# Substitutions in a minibinder against a SecDF P1 head subdomain protein

The target was a SecDF P1 head subdomain domain-containing protein from Limisphaerales.

Target sequence: MMKICPRRFNIILILGLMAAGLWTGCQTSSPETRAKSGKRGKEASTLRFHYVINNDGTPRCLPITVYRNHPMTFYIDRSPFLWEANITKAEVVTNLGTYALRVEFDRSGAIALESVTTAQRSRHIAIYSDFGESRWLAAPLITQPVTNGVFEFTPDATLEETQRIARGLNNLARKKGTWFDRRKPMP

Starting binder sequence: NEELARLEEIFNYLLFKYLYLELRFEEKAEKNGGKISPEDEAILQSIYEAMERVYERIERLAQ

In silico complex, binder last:
Amino acid sequence: MMKICPRRFNIILILGLMAAGLWTGCQTSSPETRAKSGKRGKEASTLRFHYVINNDGTPRCLPITVYRNHPMTFYIDRSPFLWEANITKAEVVTNLGTYALRVEFDRSGAIALESVTTAQRSRHIAIYSDFGESRWLAAPLITQPVTNGVFEFTPDATLEETQRIARGLNNLARKKGTWFDRRKPMP
Amino acid sequence: NEELARLEEIFNYLLFKYLYLELRFEEKAEKNGGKISPEDEAILQSIYEAMERVYERIERLAQ
């Protein structure tokens, strides 16, 4: 029995309209460039934020290692307090030979972020991603509360990996935005 | 209200699991030049069915 989400067909229709737009006077990109662009639209990434806690010996507490060049051990709560469902936008920010991953949260995520960064002032949090490969990206020290719903950090990742993570988060945010449109009945 | 909030959290969890897996399965299928496998489709369908059941309960409670 086919229970294929109509979301696949909606995506195909959108791509079809863009292809028709390309025929009205725009030069088409090369096949290799187009293929790469199509595959990037299907990239997915997670981003999970965990409390750093004291080792209490319970199953909730996990040891992790962060920073491949200078490994540090932390203990974390295995239940994340924020995750990709609350992210509305991700981007790479560059500054004088450095880069960071910048993520924007929805309202509930922004409230949670402020609450956690207030409570965890002078403590670490830990950040995890699956972007085709799983990695603990950072364990930043929280120096002051974050009140604007925007979190920025330098990941233990290359620039290309960071861009891949950002694209994957944005693809999920885009697909979330269209879910209820695909469910609504036609008049 | 407490039950409704809990159901909305469950729905959001299922939705993001579905969207993440849909993208990963599409990427896998595209690398192999084919369609999403029947096994992967069954996983997506199972999650979709769970989402529909949760959503119907949300609608009933939001009367």

All structures and changes in binding described here were computed, and none was measured.

1. The L19F variant was predicted to bind far worse than the starting design, the first baseline. In the binder's first helix, L19 had rested against target K175 and K176, whose long side chains offer a greasy surface below their charged tips. With phenylalanine, no reliable binding arrangement emerged, possibly because the rigid ring fitted that surface poorly.

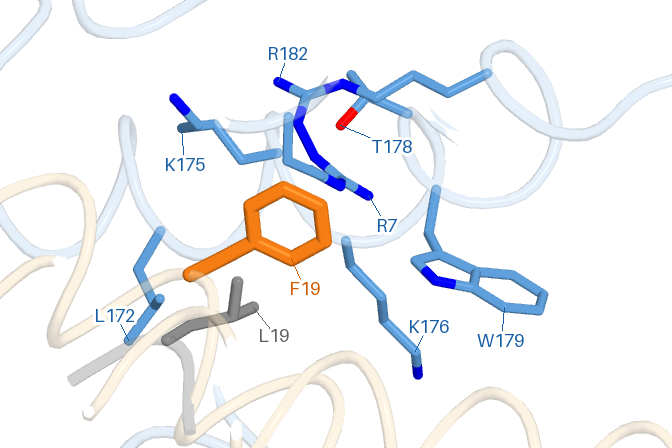
Binder L19F near target K175, K176 and W179, with the old side chain gray, the new one orange and target residues blue. Only one of the repeated predictions is pictured each time, with dashes for its possible hydrogen bonds; a bond that most other predictions lack is treated as absent in the text.

2. Together, L19A and E41L were expected to reduce affinity greatly. Again the binder could not be placed with confidence. Alanine probably gave up the packing of L19 against target K175 and K176, whereas binder E41, in the second helix, had made no lasting contact. Position 19 was thus the likelier cause, though the substitutions were not separated.

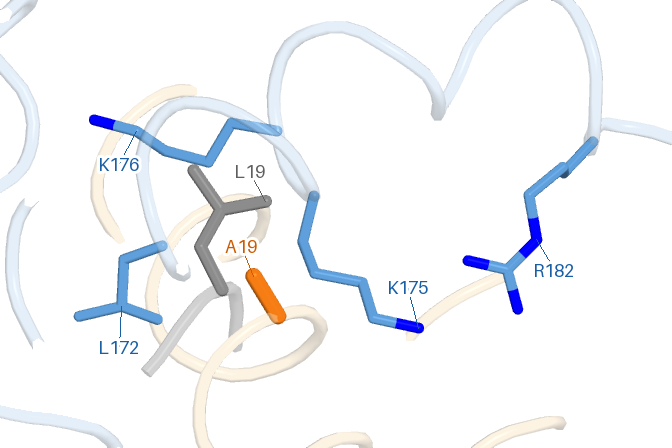
Binder L19A near target L172, K175, K176 and R182.

3. A5E left predicted affinity essentially unchanged. Neither alanine nor glutamate engaged the target from this site early in the first helix. The binder shifted, bringing its E26 against target K42 and taking its Y13 off target W83. The starting design remained the baseline.

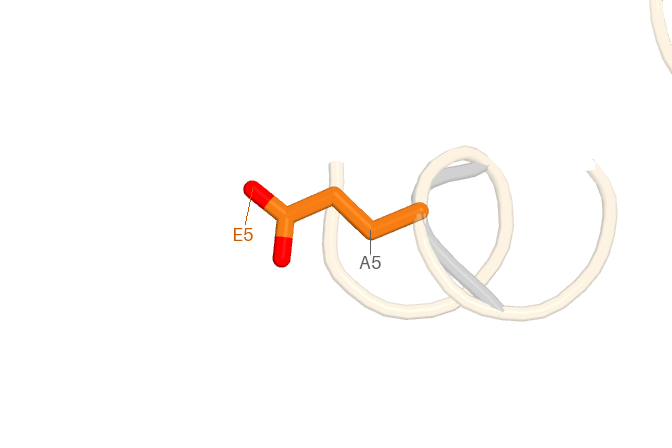
Binder A5E, with the old binder laid onto the new pose and no target residue close enough to draw.

4. N12M was expected to enhance affinity greatly and became the baseline. In the first helix, asparagine had only grazed target W83 and A85, and methionine only grazed W83 and K176. As the binder moved, its L15 met target F180 and its E26 met target K42, while its F11 and Y13 left target F180 and W83, respectively. A flexible, nonpolar side chain may have suited this aromatic neighborhood, but the contacts did not explain so large a gain.

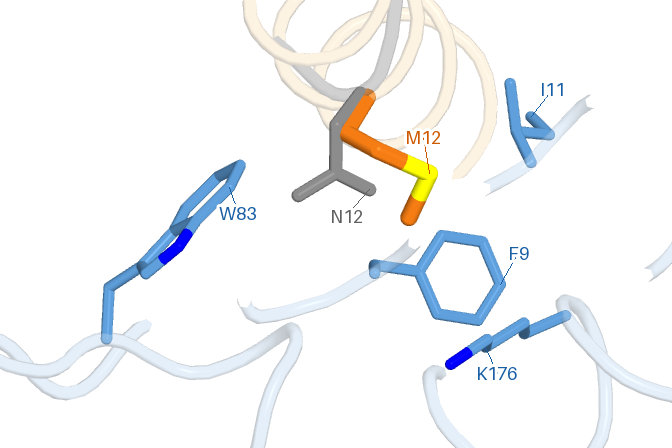
Binder N12M near target W83 and K176, with the old binder laid onto the new pose.

5. With E27V, the binder was predicted to bind worse. Late in the first helix, glutamate had lightly touched target K42, E43 and R164. Valine leaned on K42, and binder F11 regained target F180, but binder L23 lost target N171 and L172, and binder R24 lost target A44. Removing a negative charge near basic residues, along with this looser packing, plausibly accounted for the decline.

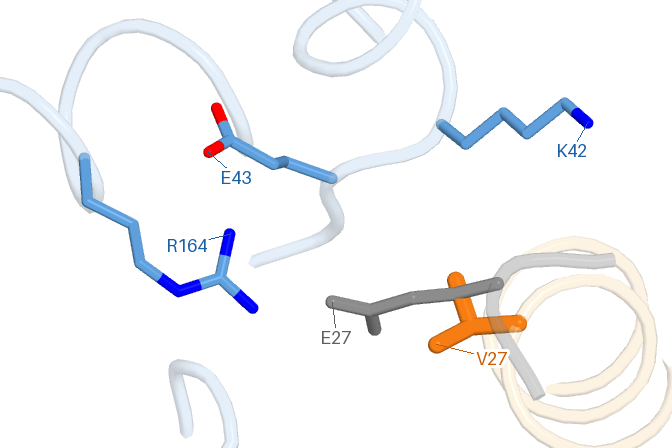
Binder E27V near target K42, E43 and R164.

6. E2H made no appreciable difference to predicted binding and was not kept. Although the binder's placement changed, neither residue at this N-terminal position held a contact with the target.

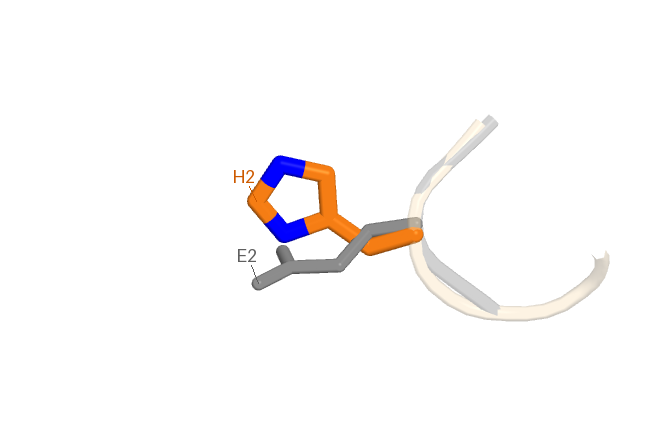
Binder E2H, with the old binder laid onto the new pose and no target residue within drawing range.

7. The Y55E variant was predicted to bind better and became the baseline. Y55, in the second helix, had lain against target F180 and R183 in the starting design but no longer touched them consistently. With a shift of the binder, glutamate formed a salt bridge to R183. The gain may have come from replacing an idle ring with a complementary charge.

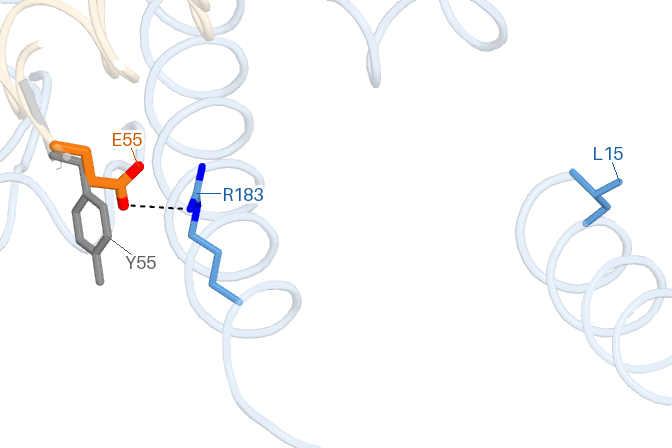
Binder Y55E near target L15 and R183.

8. For L23F, a large reduction in affinity was expected. Like leucine, phenylalanine sat among target K42, A44, N171, L172 and K175, but its neighbors in the first helix were displaced. Binder R24 left target A44, E26 left target K42, and E27 lost a salt bridge it had by then formed with target R164. The larger ring probably pried this end of the helix away, and new contacts of binder F11 with target F180, and of M12 with target K176 and F180, did not compensate.

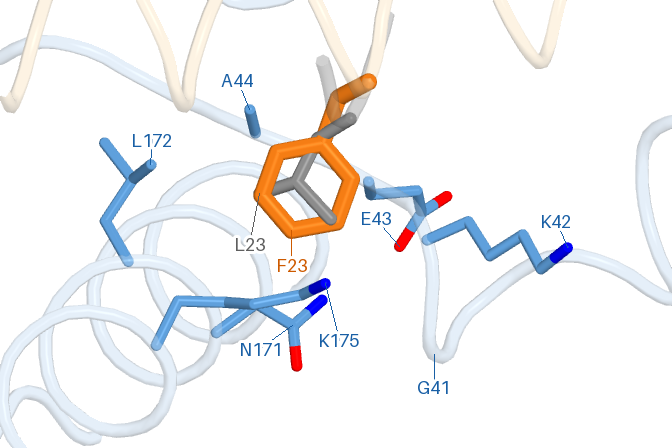
Binder L23F among target K42, A44, N171, L172 and K175.

9. The variant combining F16M and L19E was predicted to bind far worse. In the first helix, methionine kept the contacts of phenylalanine with target W83, E84, A85, L172 and K176, and binder M12 gained target A85 and K176. E19 still lay against target K175 and formed salt bridges with K175 and R182, but lost leucine's contact with K176. A partly buried charge sheds water at a cost, which these bridges may not have repaid.

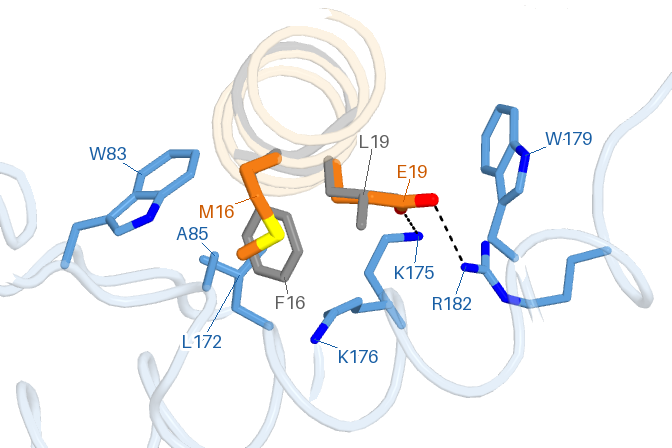
Binder F16M and L19E near target W83, K175, K176 and R182, with the old binder laid onto the new pose.

10. F16M paired with E30D was expected to enhance affinity, and both entered the baseline. M16 again preserved the contacts of F16. Near the end of the first helix, the shorter D30 stayed against target K42 and added a salt bridge to it. Binder R24 also moved away from the like charge of target R164 and paired with target D130. Better charge matching was a plausible cause, although neither substitution could be credited alone. Because M16 was tolerated here, L19E was the likely liability in the previous variant.

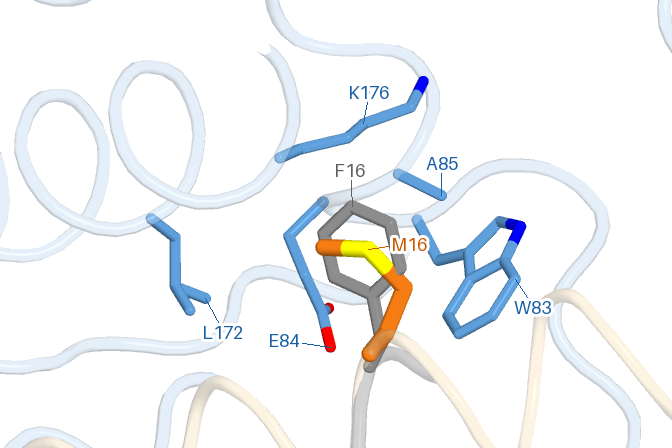
Binder F16M near target W83, E84, A85, L172 and K176, with the old binder laid onto the new pose.

11. Predicted affinity stayed about level with E2P, which was not adopted. Position 2 remained clear of the target. Proline disrupts the middle of a helix but is often accommodated at its start.

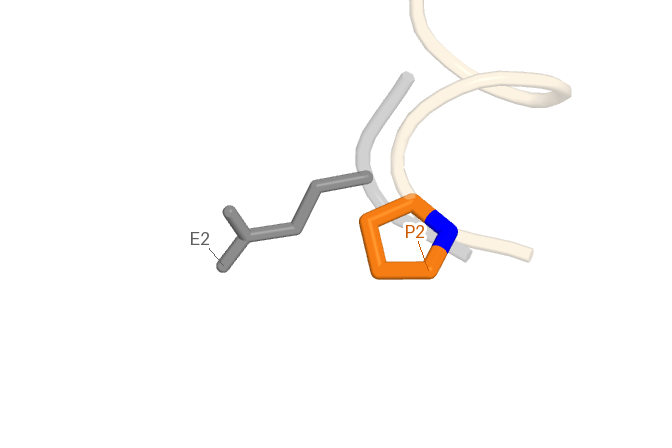
Binder E2P, with no target residue close enough to draw.

12. The variant carrying E9D and L14Y was predicted to bind about as well as the baseline, which stood. The binder shifted, but neither first-helix position made a persistent target contact before or after.

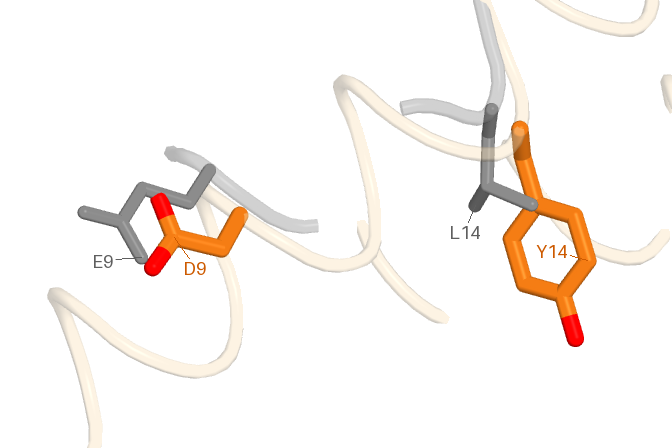
Binder E9D and L14Y, with no target residue near enough to show.

13. E9D alone was likewise expected to leave affinity unchanged. The shorter acid, like the longer one, found no regular partner on the target. This suggested that the previous pair had not concealed opposing effects.

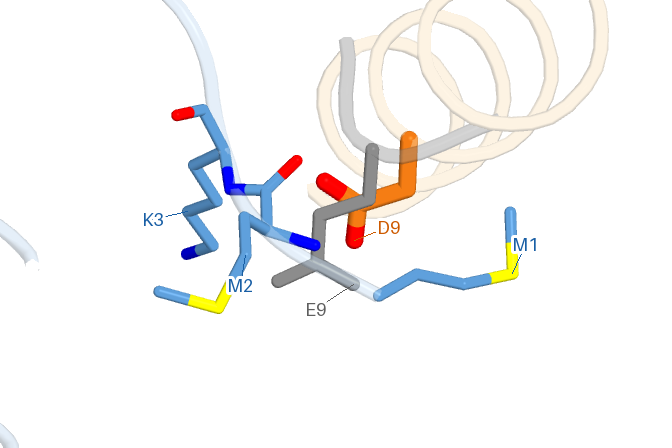
Binder E9D near target M1, M2 and K3.

14. K31D brought no clear change in predicted binding and was set aside. At the end of the first helix, lysine had no stable partner, whereas aspartate formed a salt bridge with target K39. A peripheral ion pair competes with water, which may explain why it added little.

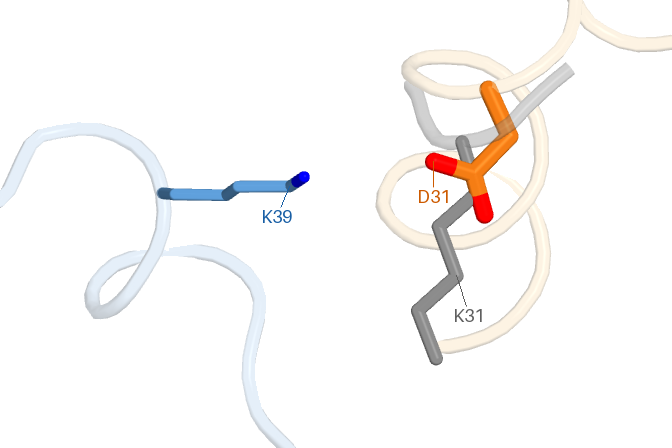
Binder K31D beside target K39.

15. The E52M variant was predicted to bind much as the baseline did. In the second helix, E52 had by now lost its original salt bridge to target R183. Methionine reached target W179, but binder L15, Y18, Y48 and M51 already lay against that ring, perhaps leaving little to gain.

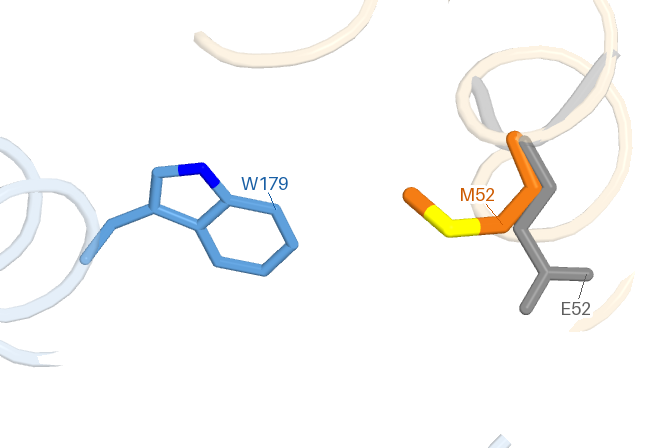
Binder E52M beside target W179, with the old binder laid onto the new pose.

The best design was variant 10, carrying N12M, F16M, E30D and Y55E. It had a confidently modelled interface and was predicted to bind far better than the starting design.

Final binder sequence: NEELARLEEIFMYLLMKYLYLELRFEEKADKNGGKISPEDEAILQSIYEAMERVEERIERLAQ

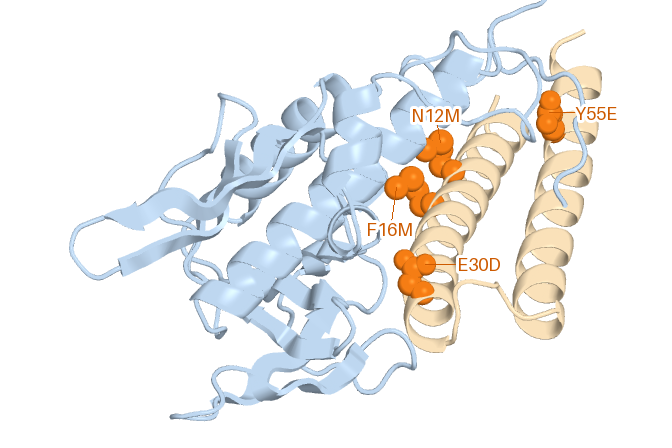
The final complex, with the target pale blue, the binder pale orange and side chains that differ from the start as orange spheres.

The predictions favored a closely fitted, nonpolar face on the binder's first helix. M12 lay against target W83 and F180, and position 16 accepted phenylalanine or methionine between target W83 and K176. Leucine was preferred at 19, against target K175 and K176, and at 23, between target A44 and L172. Binder L15, Y18, Y48 and M51 covered target W179, while Y20 lay along target residues 44 to 46 and hydrogen-bonded to D130, although these positions were never varied.

Around this core, the predictions favored complementary charges: binder E22 with target K175, R24 with target D130, E27 with target R164, and D30 with target K42. Glutamate was also favored at 55, though its bridge to target R183 was not a steady feature of the final model. The changes to avoid were phenylalanine at 19 or 23, valine in place of the acid at 27, and probably a small or charged residue at 19. Substitutions away from the interface, and added contacts at its rim from positions 31 and 52, offered little predicted benefit.